# Designing a minibinder against a Parabacteroides sigma-70 factor

The target is an RNA polymerase sigma-70 factor from Parabacteroides, possibly just one domain of it. Sigma factors guide bacterial RNA polymerase to promoters.

Target sequence: MDRPKEEDRELIEFKELYKSNAPMLIFYAGKYVNAIAAEDLVQDVFFKIWQKRTFLFLKEGIRTYLYRSVQHACLDYLKHQEVKGDYINTVTTQLKIEEIYYNDDPQSLFAEDERLELIYKEMDKLPEKCREVFTMSYLEERKTSEIAVLLNISPRTVEAQLYKALKILRGILLSCLIFLSNF

Starting binder, 68 residues: DSRLEELKRLARRLATMLFILSRLANQFAEDGDDPLAEEVREVIREFRTGLRLVYRRIREAEREERRR

Folding the sequences together gives this model.
């Protein structure tokens, strides 16, 4: 089977990211701005992610980053509408801005992704090399042999990092149980 | 109650780790890495035991609040 070149793989990965996330982000934005603006704001966010290749560097944080970026874009848009003096929507615009600030919960929009934000928080506690191997295995669903090639290390080293990550998770569990016993 | 909220946060943390571990165990088994898959399943069992203890403490805390 032929593998695409790296640039083609990056484009495929980006397109899958867009397909998987854009409808929910447009729906989120559409709660606060009109449908045309919602599409434009989301497209602008994805354009910046492509320009910076952010999705290659923040693979596990990318959905939270997308949500935050669209949220900020909606706030900027609403603040521009208020400055333009659109009286009919002035009160409604202020209420929408307040709703965004008071209901800042990215995981409520992505029920599946509520777990994802917590997953990123737990993975941040791993040493960098462990975290890199662990996230490639978990979030990108890569085999140990594939991870070894991508990181230019042996498959035994990949397995060693995965076992190390499991040992650290056991330590976290022990700390949680000690915390529990002190209640 | 801040204690009940702390217990709930702990339960969510352990449940999140269980979700991670369960997906990894399935993936390693599919990849034919049976020793690694079994190691992950052992960690899963440990986390399930811990989570059951946390849920028991949550139920006890909730009953105590109702008596107030």
């Amino acid at each position: 089977m032929d593998r695409p070149k790296e640039e083609d793989r990056e484009l495929i990965e980006f397109k899958e990211l867009y397909k998987s996330n854009a409808p929910m982000l447009i729906f989120y934005a559409g709660k606060y701005v009109n449908a045309i603006a919602a599409e434009d704001l989301v497209q602008d966010v994805f354009f910046k992610i492509w320009q910076k290749r952010t999705f290659l560097f923040l693979k596990e944080g990318i959905r939270t980053y997308l949500y935050r970026s669209v949220q900020h874009a909606c706030l900027d848009y609403l603040k521009h509408q208020e400055v333009k003096g659109d009286y009919i929507n002035t009160v409604t615009t202020q209420l929408k801005i307040e709703e965004i600030y008071y209901n800042d919960d990215p995981q409520s929009l992505f029920a599946e992704d509520e777990r994802l934000e917590l997953i990123y928080k737990e993975m941040d506690k791993l040493p960098e090399k462990c975290r890199e191997v662990f996230t490639m295995s978990y979030l990108e669903e890569r085999k140990t042999s594939e991870i070894a090639v991508l990181l230019n290390i042996s498959p035994r080293t990949v397995e060693a990092q995965l076992y190390k990550a499991l040992k650290i998770l056991r330590g976290i569990l022990l700390s949680c149980l000690i915390f529990l016993s002190n209640f | 109650d801040s204690r009940l909220e702390e217990l709930k946060r702990l339960a969510r943390r352990l449940a999140t780790m269980l979700f991670i571990l369960s997906r990894l165990a399935n993936q390693f088994a599919e990849d034919g890495d049976d020793p690694l898959a079994e190691e992950v399943r052992e960690v899963i069992r440990e986390f399930r035991t811990g989570l059951r203890l946390v849920y028991r403490r949550i139920r006890e805390a909730e009953r105590e609040e109702r008596r107030r």

The site is mostly helical. It combines nonpolar and aromatic target residues, including I119, F134, Y138, L162, L166 and L173, with charged ones such as E122, K143 and R170. The binder meets it with two helices. All structures and binding outcomes here come from computation, not measurement.

## 1. What do E6Q, F28W and E46I do to the starting binder?

Result: The candidate is a poorer predicted binder. On binder helix 1, Q6 keeps target F183 but loses F179, while W28 adds target L166 and a hydrogen bond to S137. On helix 2, I46 trades a salt bridge with target R170 for packing against L173. The pose shifts, and binder V43 also leaves R170. No single edit can be blamed yet.

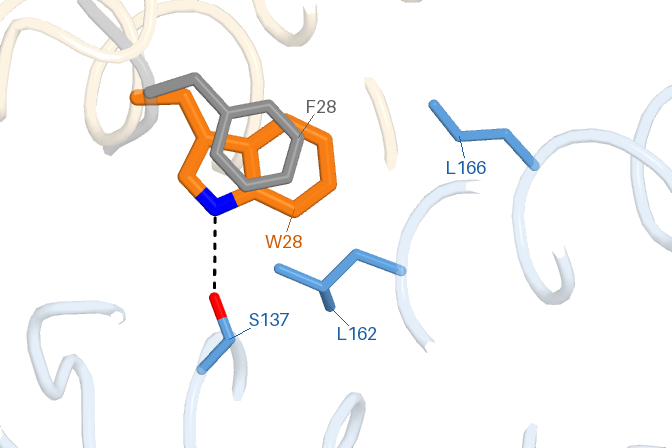
F28W beside target S137, L162 and L166, with the old binder overlaid on the new pose, the old side chain gray, the new orange and target residues blue. These views use one predicted model apiece and draw its polar contacts as dashes; the text follows the consensus of the predictions, so the two can differ.

## 2. How does the binder fare with L7K, L36A and E39F?

Result: These edits are predicted to diminish binding sharply, and no reliable pose emerges. Previously, binder L7 grazed target L180 and F183, L36 lay against L162 and Y163, and E39 touched Y163 and L166 while pairing with R170. Shrinking the leucine or removing the acid could each be costly, but the effects cannot be separated.

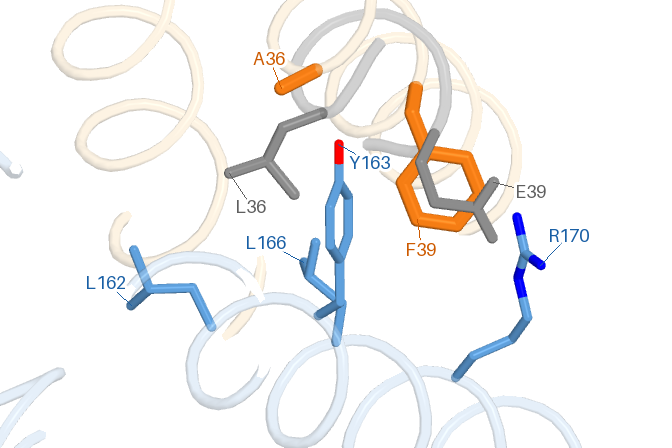
E39F and L36A with target L162, Y163, L166 and R170.

## 3. What happens with E46W alone?

Result: It is expected to reduce affinity. The tryptophan reaches target L173, and binder M17 gains L169, but the salt bridge to target R170 disappears. This single edit suggests that charge pairing is worth more here than added nonpolar contact.

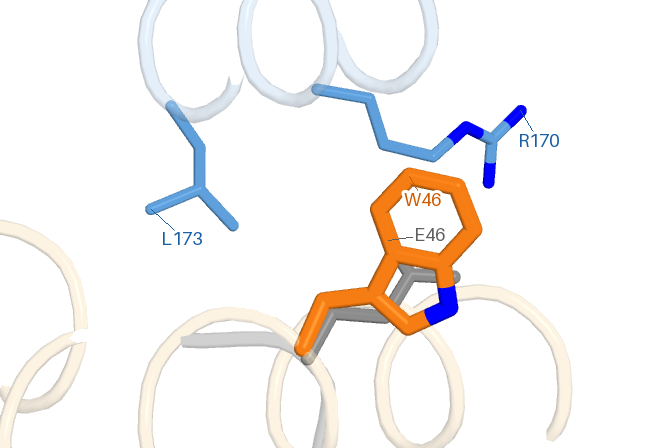
E46W with target R170 and L173, the old binder overlaid on the new pose.

## 4. What about E46Y with F47L?

Result: This is a much poorer predicted binder, with no dependable pose. Tyrosine cannot replace binder E46's charge opposite target R170, and leucine removes the ring that F47 set against target L169 and L173. Both losses may matter. The starting design remains the running best.

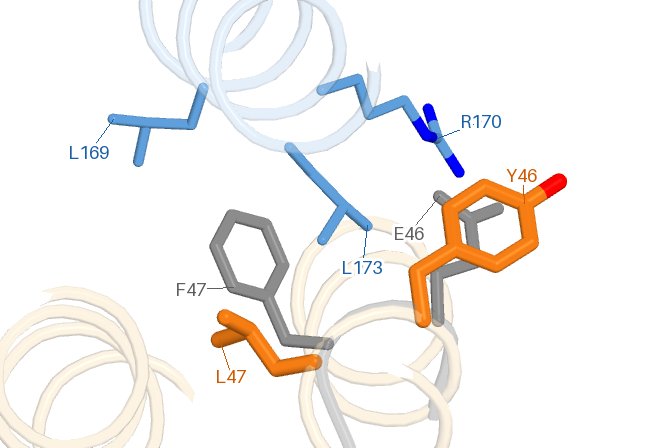
E46Y and F47L with target L169, R170 and L173, the variant overlaid on the earlier design's pose.

## 5. How does F19E change things?

Result: The edit is predicted to boost binding and enters the running best. On binder helix 1, F19 rested against target R115, I119 and Y138, whereas E19 only brushes the first two. Binder I20 gains target M123, and binder R13 loses C176. An acid may suit the positive R115 nearby, though no salt bridge appears and the contacts do not fully explain the gain.

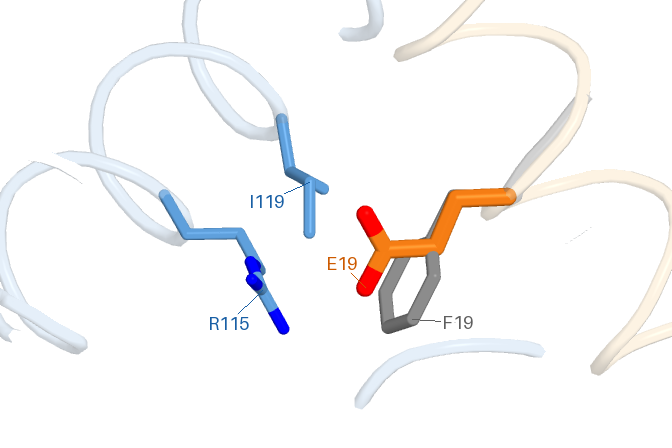
F19E with target R115 and I119, the old binder overlaid on the new pose.

## 6. Does R57K make a difference?

Result: Predicted binding is essentially unchanged, so the edit is not kept. On binder helix 2, lysine preserves the packing against target L180 and the hydrogen bond to F183's backbone, losing the one to L180's backbone. Either long, basic side chain seems adequate.

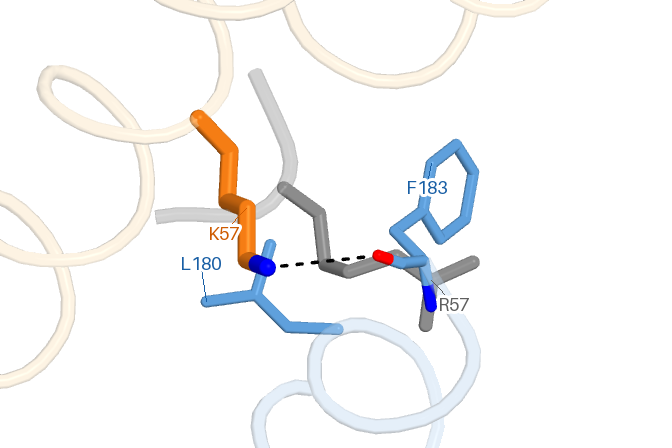
R57K with target L180 and F183.

## 7. What comes of D31R?

Result: The charge reversal is expected to reduce affinity. Binder R31, at the end of helix 1, still touches target K143 and adds a hydrogen bond to R142's backbone, but binder I20 loses target M123. Placing a positive charge beside these basic target residues may cost more than the new bond returns.

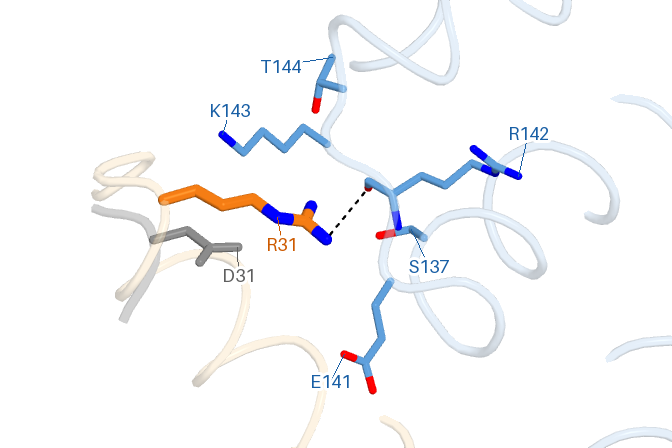
D31R with target S137, E141, R142, K143 and T144.

## 8. What is the effect of L7F and D33V?

Result: The candidate is about level with the running best in predicted binding and is set aside. Binder F7 extends its contact from target F183 to F179 and L180. In the binder's loop, V33 touches target E159 and removes the like-charge pairing that D33 made with it. The contacts look favorable and do not explain the flat outcome.

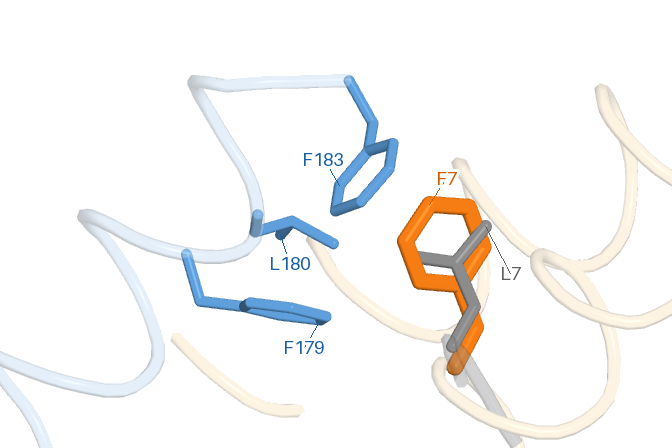
L7F with target F179, L180 and F183.

## 9. How do R13S, M17L and V43L work out?

Result: Together they are expected to enhance affinity, and all three join F19E in the running best. Binder R13 formed a salt bridge with target E122 but sat near the positive K125. The small, neutral S13 hydrogen-bonds to both, plausibly relieving repulsion.

Binder L17 keeps target E122 and swaps I172 for L169, which binder L21 lets go. L43 retains target L166 and R170, while binder E46 gains packing against R170. The credit belongs to the combination.

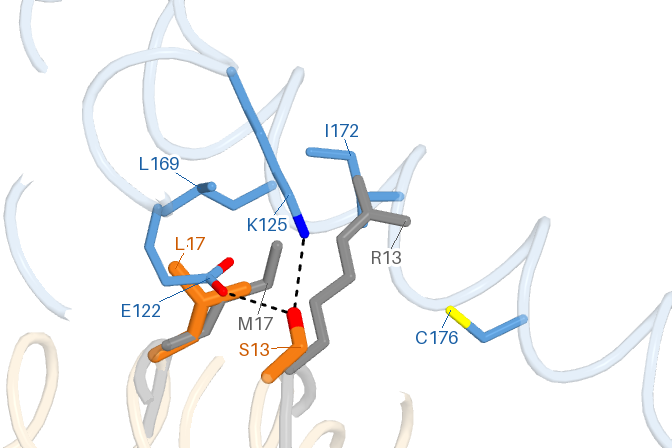
R13S and M17L with target E122, K125, L169, I172 and C176.

## 10. What follows from L24V, E42N and Y55H?

Result: The set is predicted to diminish binding. The shorter binder V24 keeps target F134 and Y138 but no longer reaches S137. N42, like E42, only skims target R170, and H55 gives up the tyrosine's contacts with target E98 and Y102. Binder R23 gains target E141, but L14 loses target L173 and Q27 loses its bond to S137's backbone. Looser packing is a possible cause, with no edit isolated.

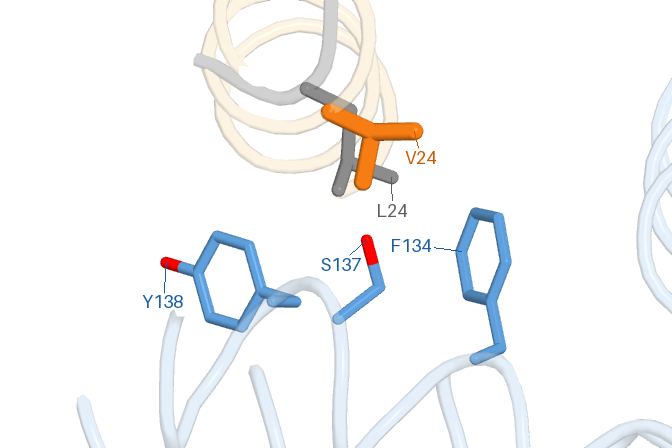
L24V with target F134, S137 and Y138.

## 11. What if F28W is paired with R57K?

Result: The pair makes a better predicted binder, and both edits are carried forward. Binder W28 keeps target L162, adds L166 and hydrogen-bonds to S137, which phenylalanine's ring cannot do. K57 still touches target L180 and now bonds to F183's backbone instead of L180's.

Because R57K alone was neutral earlier, W28 is the likelier contributor, although the surrounding sequence has since changed. Its poor showing in candidate 1 may reflect the accompanying edits, particularly E46I.

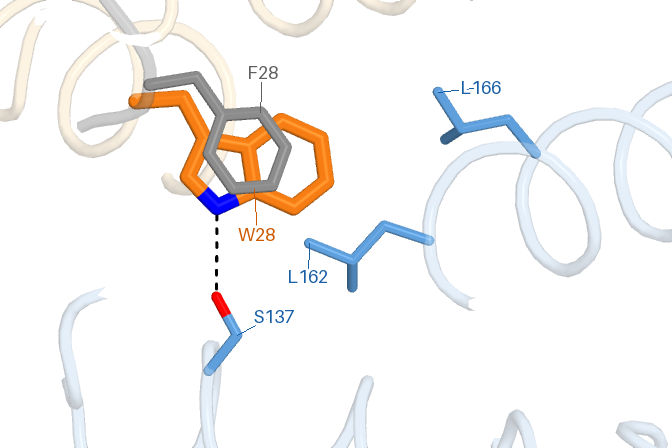
F28W with target S137, L162 and L166.

## 12. How are I20Y and L36F received?

Result: Predicted binding falls steeply. Binder I20 nestled among target I119, M123, F134 and Y138, but Y20 keeps only the aromatic pair. F36 adds target L166 to L162 and Y163. The pose shifts, and binder S13, T16 and L24 lose their respective contacts with target K125, E122 and F134. One or both rings may be too bulky for the existing fit.

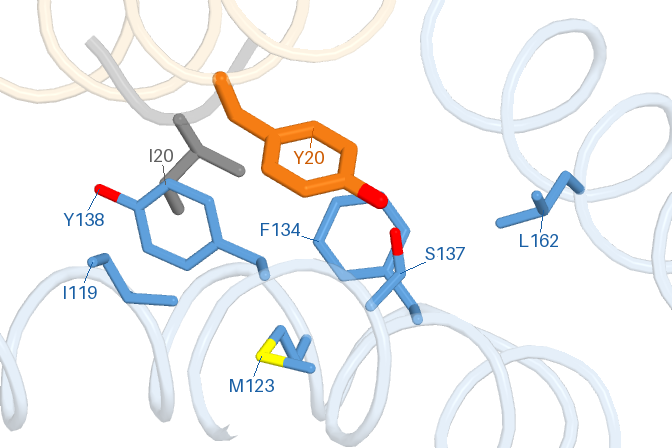
I20Y with target I119, M123, F134, S137, Y138 and L162.

## 13. Where do Q27E and E46V lead?

Result: They are expected to reduce affinity greatly. Binder E27 stays against the likewise acidic target E141 and, lacking glutamine's amide donor, loses the bond to S137's backbone. V46 abandons target R170 for L173, and binder F47 loses L169. Both edits remove polar interactions, and either could contribute.

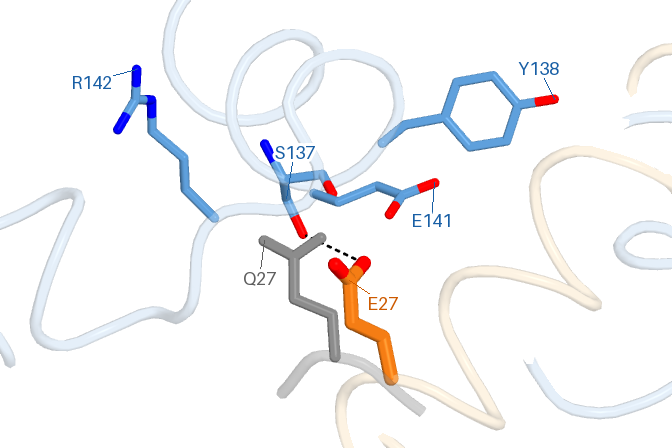
Q27E with target S137, Y138, E141 and R142.

## 14. What do L14I, A25E and E30R bring?

Result: Expected affinity hardly moves, and the running best stands. Binder I14 meets target L173 just as leucine did. Positions 25 and 30 on helix 1 have no consistent target contact before or after, which may be why they accept altered charges.

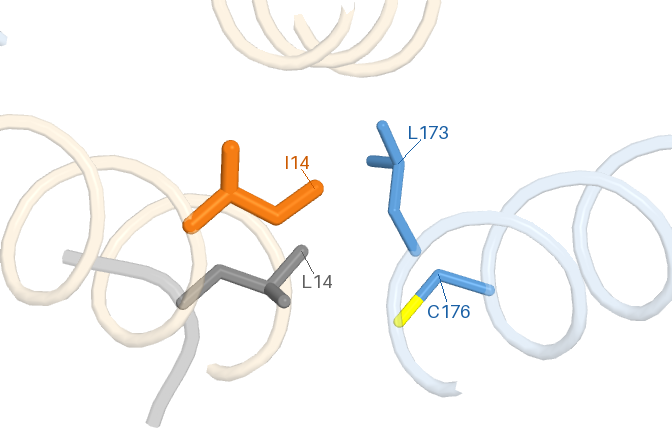
L14I with target L173 and C176.

## 15. Does N26S matter?

Result: This candidate is a poorer predicted binder. Neither side chain at binder position 26 touches the target consistently, so the effect appears indirect. Binder W28 loses target S137 and L166, and D31 loses K143, while binder L36 gains a backbone hydrogen bond to target Y163. Why serine causes this is unclear.

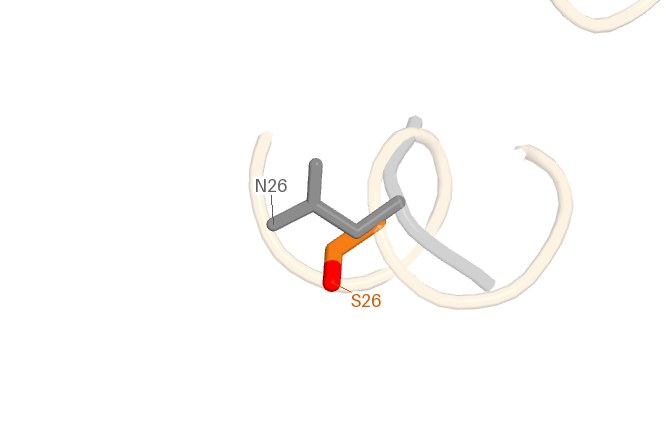
N26S, with no target residue near enough to be drawn.

## What does this target want from a binder?

The overall best is candidate 11, carrying R13S, M17L, F19E, F28W, V43L and R57K. It is a far better predicted binder than the start, with a confidently modelled interface.

Final sequence: DSRLEELKRLARSLATLLEILSRLANQWAEDGDDPLAEEVRELIREFRTGLRLVYRKIREAEREERRR

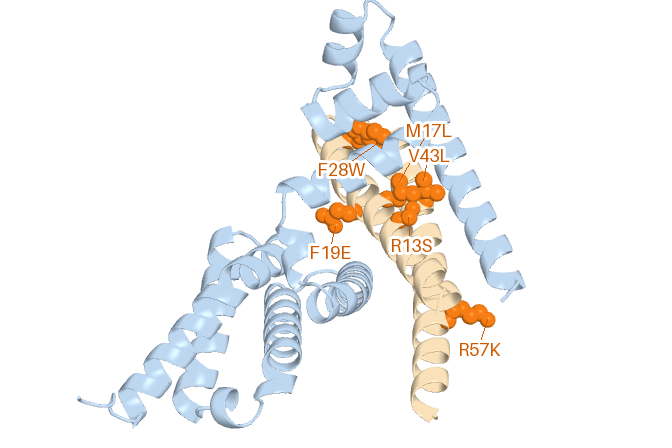
The whole final complex, with the target pale blue, the binder pale orange and side chains that differ from the start as orange spheres.

The predictions favor a fitted nonpolar core. On helix 1, binder I20 and L24 cover the patch around target F134 and Y138, L17 reaches L169, and W28 spans L162 and L166 while bonding to S137. On helix 2, binder L36, V40, L43 and F47 line the target helix from L162 to L173. Binder L10, V54 and K57 meet target L180.

Around that core, the predictions favor polar residues matched to their neighbors. Binder E39 and especially E46 pair with target R170, and E19 is preferred to phenylalanine near target R115. Binder Q27 donates a hydrogen bond to target S137's backbone, while S13, tested only in combination, bonds to target E122 and K125.

They weigh against replacing binder E46 with a hydrophobic residue, putting arginine at 31, or changing N26 to serine. Combined edits also warn against aromatic rings at 20 and 36, smaller side chains at 24, 36 and 47, and an acid at 27. Extra contacts alone do not reliably improve predicted binding, particularly when they cost an existing charge pair.